Minibinder variants against a Rhizobium/Agrobacterium histidine kinase

The target was a histidine kinase from the Rhizobium/Agrobacterium group.

Target sequence, possibly a single domain: MSLVNRALGTSEFSFTEEPGIFTWDLATDKVYADSALANLFGLDPEETLTGLPVIRYLDRIHPDDKPSVAKAISESVITGNPYRCDYRVFDRSGQIVAVAALGRCFRDEAGNPSQYAGIVFPTNDPVQKDELSAHCNAALKIARSSGLLTTADALEAIVKELAKPMPSDVAQVH

Starting binder sequence: MSAWERALKEIEEGDVKLSADDWVEAFLEFMKELRKAGFNGDIEFMQKILIKVLKKKLEKKKAEQ

The predicted pose of the binder on its target:
Amino acid sequence: MSLVNRALGTSEFSFTEEPGIFTWDLATDKVYADSALANLFGLDPEETLTGLPVIRYLDRIHPDDKPSVAKAISESVITGNPYRCDYRVFDRSGQIVAVAALGRCFRDEAGNPSQYAGIVFPTNDPVQKDELSAHCNAALKIARSSGLLTTADALEAIVKELAKPMPSDVAQVH
Amino acid sequence: MSAWERALKEIEEGDVKLSADDWVEAFLEFMKELRKAGFNGDIEFMQKILIKVLKKKLEKKKAEQ
């Protein structure tokens, strides 16, 4: 519960505005997720905390986005490469929420896929995304001119991620 | 483009399209097959399993036309 909600006395705190975090144990098919992720997907936070099969999350994804998401997760499981996938989910009220997922599949000591981890966050409207990209680019120029090379590398990665097209155009696999 | 990427593209761009449900079902079957194999980490092995599952689903959908 945010400080704002406590100050106002009652809250219509929108959980769809917070990033969610998950881990997926591939062998047991249990996805463990925090309450922010549960709220983004319109799932019960107690169930997501104790583990749900991945199908429970996939069922919350907009049908038009399911093929690209399924493909992206499969490719990440196979290669272990980081991926970003933009898609739409239905929240608890049945409203469509645009989200971006960043994650990758980790391998165990034997080199086999074992854990898939990532974050899912609501994507802002196009105006806010453009402003964020512009601010990151400005900071990148300052970091480069100031010799802050590690900072510049991180900002460049963020700018690259922000430039990727929205799911309404084409789902992206990295 | 690798052979498996070409095979995926052919499945996606073919005359018969897999539905959203078909993709989810294929994905779940892919994961089930990987679990049966003990999650063999050989990339080529896993790629072959994914293509096999997708092609099987596609053949079933063609038979339903």

All structures and outcomes described here were predicted by a model, and none was tested experimentally.

1. The changes V24L and N40K together produced a large predicted loss. In the starting binder, Val24 of helix 2 rested against target Lys66, and the loop residue Asn40 only grazed target Asn112. The model could not place the candidate reliably, so neither the larger leucine nor the charged lysine could be singled out as the cause. The starting design was kept.

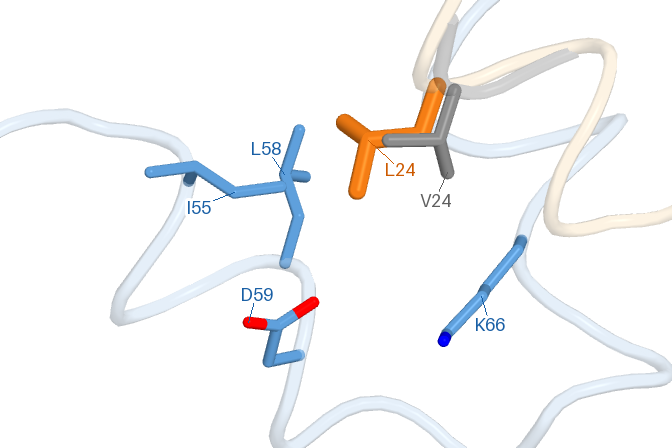
V24L overlaid on the earlier design's pose, with the old side chain in gray, the new one in orange and target Ile55, Leu58, Asp59 and Lys66 in blue. Throughout, dashed lines are the polar contacts of just the one model drawn; only those that persist from model to model count as bonds in the text.

2. With F27Y and F30N, both in helix 2, the candidate was far less likely to bind, by the model. Binder Phe27 had sat among target Trp24, Leu58, Ala70, Ile73 and Ser74, while binder Phe30 had covered target Ser74 and Ile78. No dependable binding position emerged. Both changes brought polar groups to a largely hydrophobic surface, a plausible reason for the loss, and neither was retained.

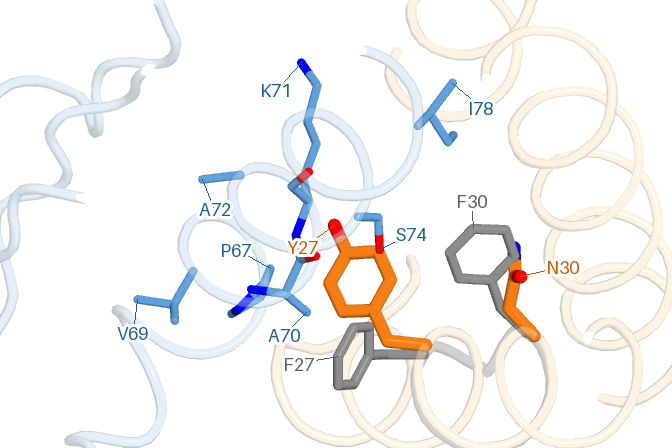
F27Y and F30N overlaid on the earlier design's pose, near target Ala70, Lys71, Ser74 and Ile78.

3. E12I, in helix 1, ranked far lower than the starting design and was dropped. Binder Glu12 had lain against target Lys71 and formed a salt bridge with it. Isoleucine kept the contact but could not pair with the charge, which suggested that an acidic side chain suited this position better than a hydrophobic one.

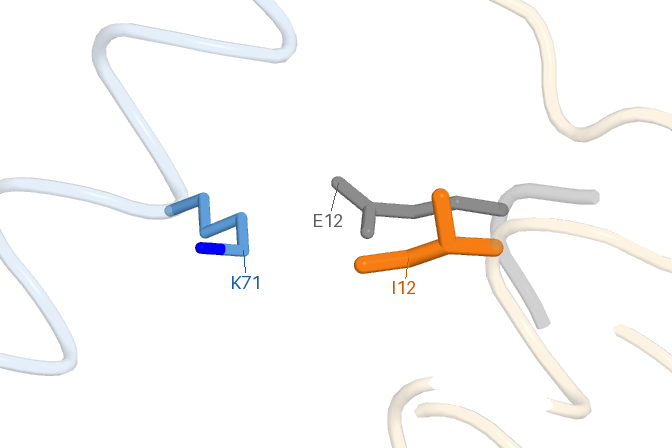
E12I beside target Lys71.

4. L50R, in helix 3, gave a predicted gain and became the best design so far. Binder Leu50 had touched target Ser74 and Ile78. Arginine kept the Ile78 contact, donated a hydrogen bond to Ser74 and formed a salt bridge with target Glu75. Its long chain and charged tip appeared to suit this mix of nonpolar and polar neighbours. Binder Glu12 meanwhile lost its salt bridge with target Lys71, so that bridge alone was unlikely to explain the E12I result.

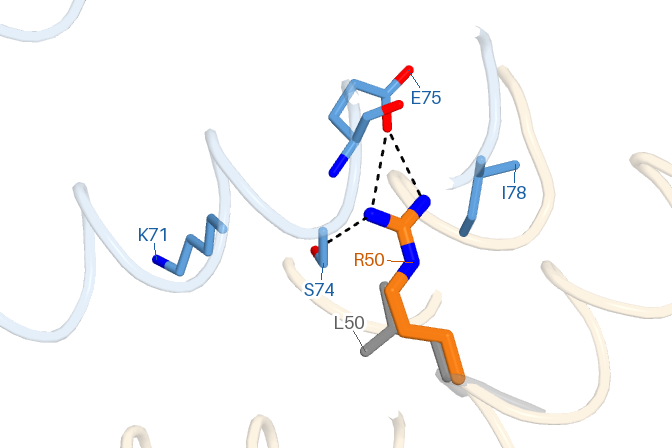
L50R with target Lys71, Ser74, Glu75 and Ile78.

5. The L8F candidate was expected to be a weaker binder than the best design so far and was set aside. Both leucine and phenylalanine at this helix 1 position lay against target Lys71, so the ring found no new partner. Binder Arg50 lost its hydrogen bond to target Ser74, perhaps because the added bulk shifted nearby side chains.

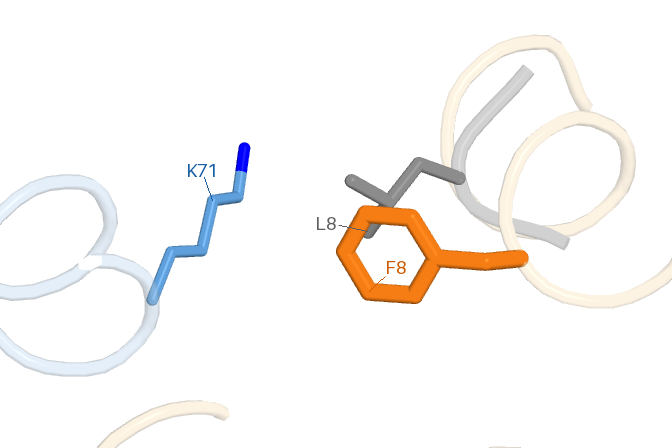
L8F next to target Lys71.

6. F27Y alone caused a large predicted loss and was not kept. The model no longer settled on a position for the binder. Tyrosine differs from phenylalanine only by a hydroxyl, which probably lacked room or a hydrogen-bond partner in the pocket around target Trp24, Leu58 and Ile73. This change could have been enough to account for candidate 2, leaving the effect of F30N unknown.

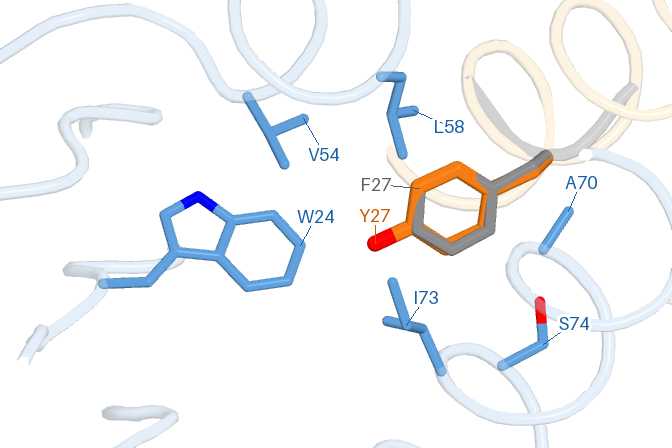
F27Y among target Trp24, Val54, Leu58, Ala70, Ile73 and Ser74.

7. R50Q ranked about level with the best design so far, and Arg50 stayed in the binder. Glutamine still touched target Ile78 but lacked the hydrogen bond to Ser74 and the salt bridge with Glu75. Elsewhere, binder Trp4 gained contacts with target Glu75, Ile78 and Thr79, while binder Met31 left target Val77. The salt bridge thus seemed dispensable, possibly because the tryptophan compensated.

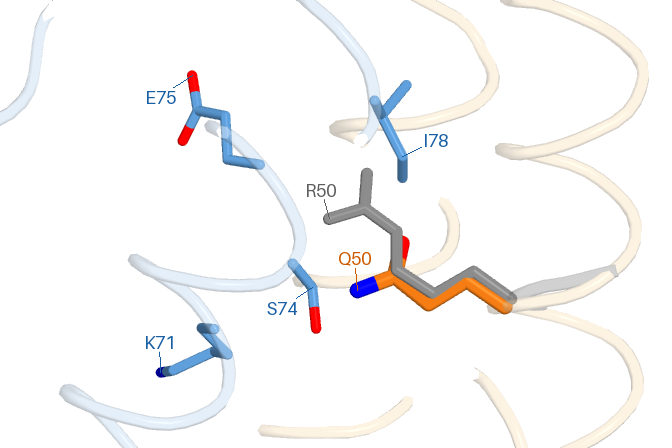
R50Q with target Lys71, Ser74, Glu75 and Ile78.

8. R50M made binding far less likely, by the model, and was discarded. Methionine only brushed target Ser74 and lost arginine's interactions with target Glu75 and Ile78. Binder Trp4 gained contacts with those two residues, and binder Glu12 regained its salt bridge with target Lys71, but this did not make up the difference. Alongside the leucine and glutamine results, the loss suggested that position 50 benefited from a polar end group.

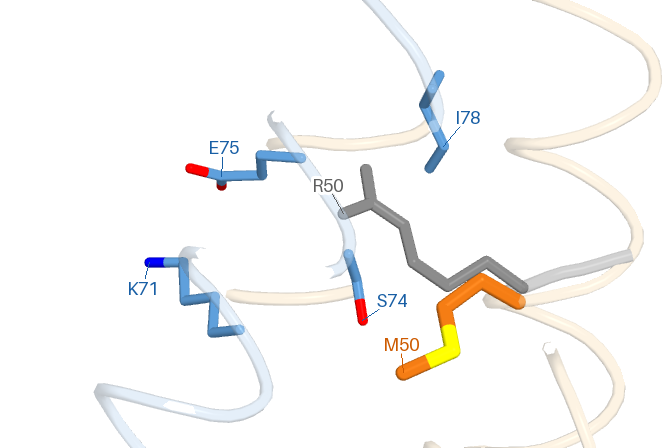
R50M near target Lys71, Ser74, Glu75 and Ile78.

9. A large predicted loss followed D21P, which was not carried forward. Binder Asp21, early in helix 2, had made only marginal contact with target Lys66, and the candidate could not be placed with confidence. That contact hardly explained the result. Proline restricts the backbone and lacks an amide hydrogen, so it may have disturbed the helix, although the lost negative charge could also have mattered.

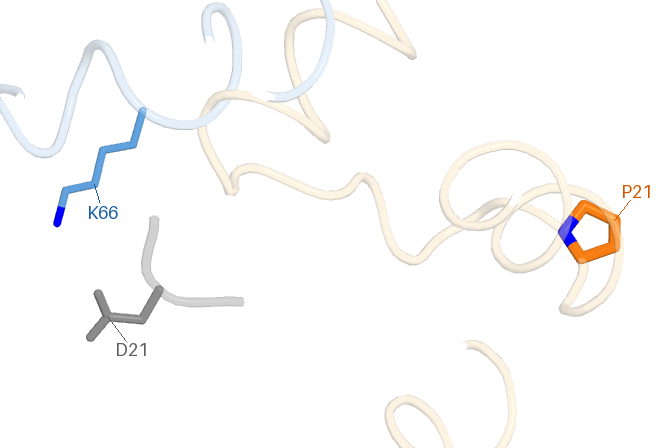
D21P overlaid on the earlier design's pose, beside target Lys66.

10. Combining V24W and F39L left the ranking essentially unchanged, and the best design so far stood. In helix 2, binder Val24 had contacted target Leu58 and Lys66, and tryptophan extended this to Ile61, Val69 and Ala70. At binder loop position 39, leucine kept phenylalanine's contacts with target Leu26 and Ala27 but not with Pro113. Binder Glu12 regained its bridge to target Lys71, whereas target Ser74 lost its contact with binder Phe27 and its hydrogen bond with binder Arg50. The wider reach at position 24 came with no net benefit.

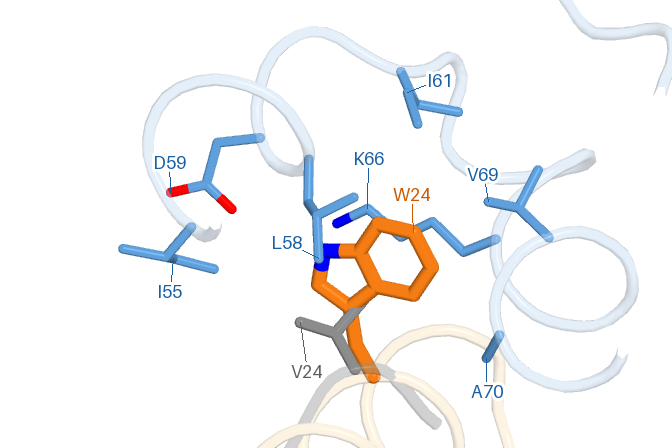
V24W among target Leu58, Ile61, Lys66, Val69 and Ala70.

11. On its own, F39L ranked higher and joined L50R in the best design so far. Leucine again lay against target Leu26 and Ala27 and gave up Pro113. The contacts did not explain the gain, though a smaller hydrophobic side chain may have let the binder loop sit more comfortably. Comparison with candidate 10 implied that V24W had cancelled this benefit.

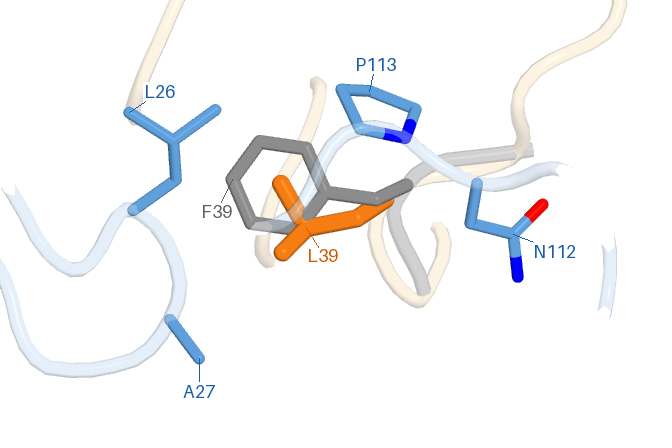
F39L with target Leu26, Ala27, Asn112 and Pro113.

12. L28D was expected to yield a much weaker binder and was rejected. Binder Leu28, in helix 2, had made a hydrophobic contact with target Ile55, and with aspartate the model found no reliable arrangement of the two chains. Stripping water from a carboxylate to set it against a nonpolar side chain is costly, which probably contributed.

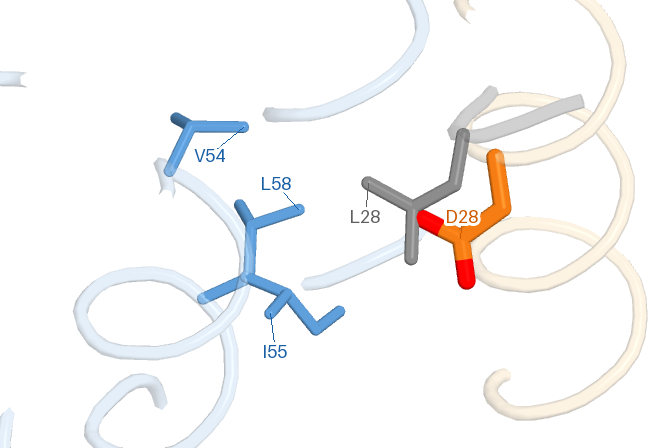
L28D facing target Val54, Ile55 and Leu58.

13. W4Y and E12D, both in helix 1, brought a predicted gain and entered the best design so far. In the preceding best design, binder Trp4 had only skimmed target Lys71 and Glu75, and binder Glu12 had scarcely reached Lys71. The new Tyr4 lay against target Glu75 and hydrogen-bonded to it, and Asp12 formed a salt bridge with target Lys71. Binder Arg50 gained close contact with target Ser74 as binder Phe27 lost it, and binder Leu8 left target Lys71. Better polar pairing was a likely reason for the gain, but neither change was tested alone.

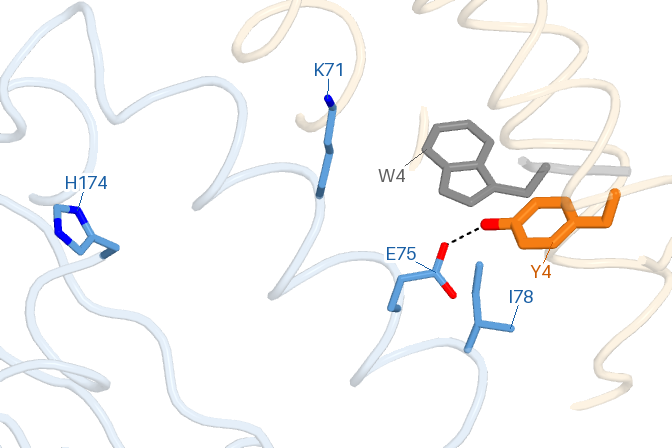
W4Y with target Lys71, Glu75, Ile78 and His174.

14. R35T ranked lower, so arginine was retained. From helix 2, binder Arg35 had formed a salt bridge with target Asp29 and a hydrogen bond to the backbone of target Leu26. The short, uncharged threonine made neither and only grazed target Leu26 and Ala27, which probably accounted for the loss. Binder Val24 also gained contact with target Leu58, and binder Met46 lost contact with target Pro113.

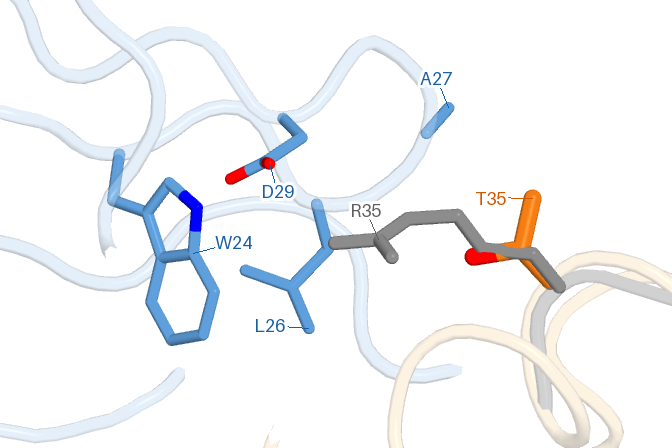
R35T near target Trp24, Leu26, Ala27 and Asp29.

15. By the model, the N40Y candidate was far less likely to bind, and it was not adopted. Binder Asn40 had made only glancing contact with target Asn112 and Pro113, and the candidate had no well-defined position on the target. The contacts offered no explanation. Asparagine readily adopts unusual backbone angles, so it may have supported the loop's shape, an idea also consistent with candidate 1.

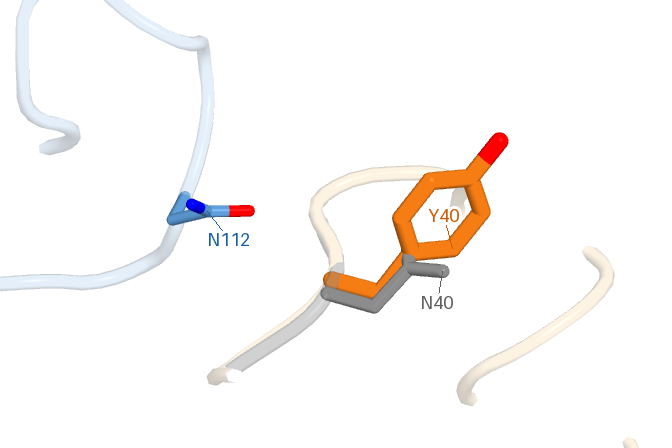
N40Y beside target Asn112.

16. F27G produced neither a clear predicted gain nor a loss, and phenylalanine stayed. Glycine gave up the ring's contacts with target Trp24, Leu58 and Ile73 and hardly reached Ser74. Binder Asp21 gained a salt bridge with target Lys66, and binder Val24 gained contact with target Leu58. These may have compensated, but they did not fully explain why removing a whole ring from a helix cost so little. The model apparently tolerated a vacated pocket better than an added hydroxyl.

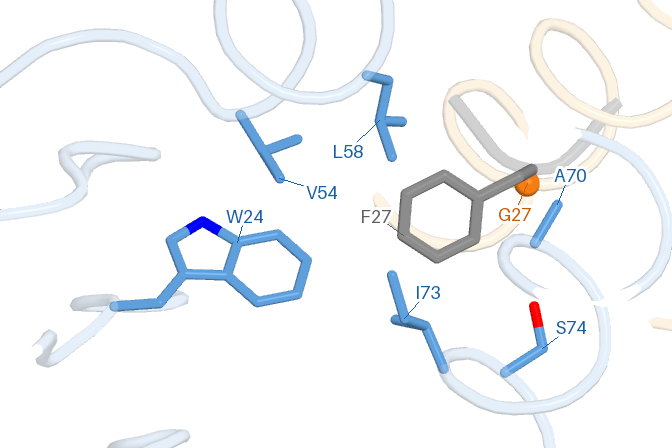
F27G among target Trp24, Val54, Leu58, Ala70, Ile73 and Ser74.

17. R50Y was expected to bind about as well as the best design so far and did not replace it. Tyrosine kept the contacts with target Ser74 and Ile78 without the salt bridge to Glu75. Binder Leu8 regained target Lys71 and binder Phe27 reached target Val54 and Ser74, while binder Tyr4 lay less closely against target Glu75. As with glutamine, a neutral side chain with a polar tip appeared able to stand in for arginine.

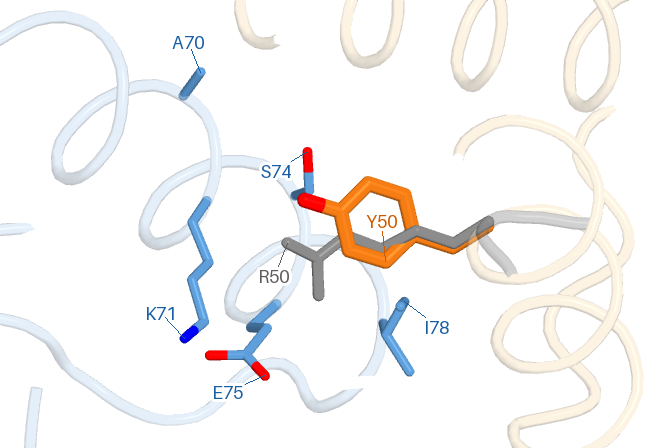
R50Y with target Ala70, Lys71, Ser74, Glu75 and Ile78.

The best design overall was candidate 13, which carried W4Y, E12D, F39L and L50R. It ranked far higher than the starting design, and its interface was predicted with confidence.

Final binder sequence: MSAYERALKEIDEGDVKLSADDWVEAFLEFMKELRKAGLNGDIEFMQKIRIKVLKKKLEKKKAEQ

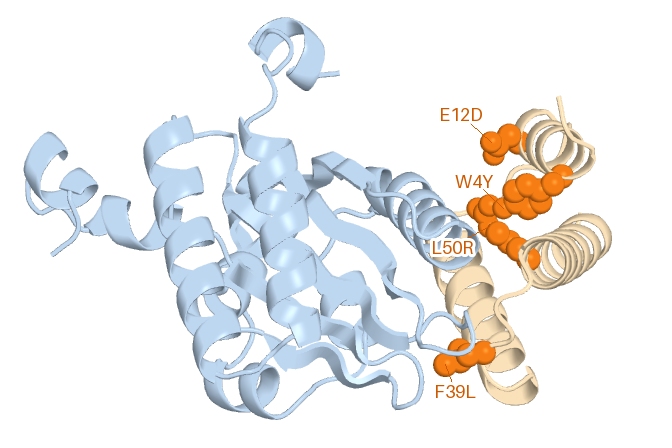
The final complex, with the target in pale blue, the binder in pale orange and the side chains that differ from the start as orange spheres.

The predictions favored a binder with a hydrophobic centre and polar partners around it. Helix 2 supplied the centre: binder Phe27 and Met31 met the patch around target Trp24, binder Leu28 met target Ile55, and binder Trp23 and Phe30 lay along the target helix between Pro67 and Ile78. Binder Met46 and Gln47 also covered target Ile78 from helix 3. Around this centre, the model preferred arginine at binder position 35 for target Asp29 and the Leu26 backbone, and leucine over phenylalanine at 39. It also favored Tyr4 and Asp12, taken as a pair, opposite target Glu75 and Lys71. Binder position 50 did best with a polar-tipped side chain that still reached target Ile78, whether arginine, glutamine or tyrosine.

The predictions argued against aspartate at binder position 28 and tyrosine at 27, although glycine was tolerated at 27. They also disfavored isoleucine at 12, methionine at 50 and extra bulk at 8 and probably 24. Positions with little direct contact were not free to vary either, since large predicted losses followed proline at 21 and tyrosine at 40, next to the backbone hydrogen bonds between binder Gly41 and target Arg107 and Asn112.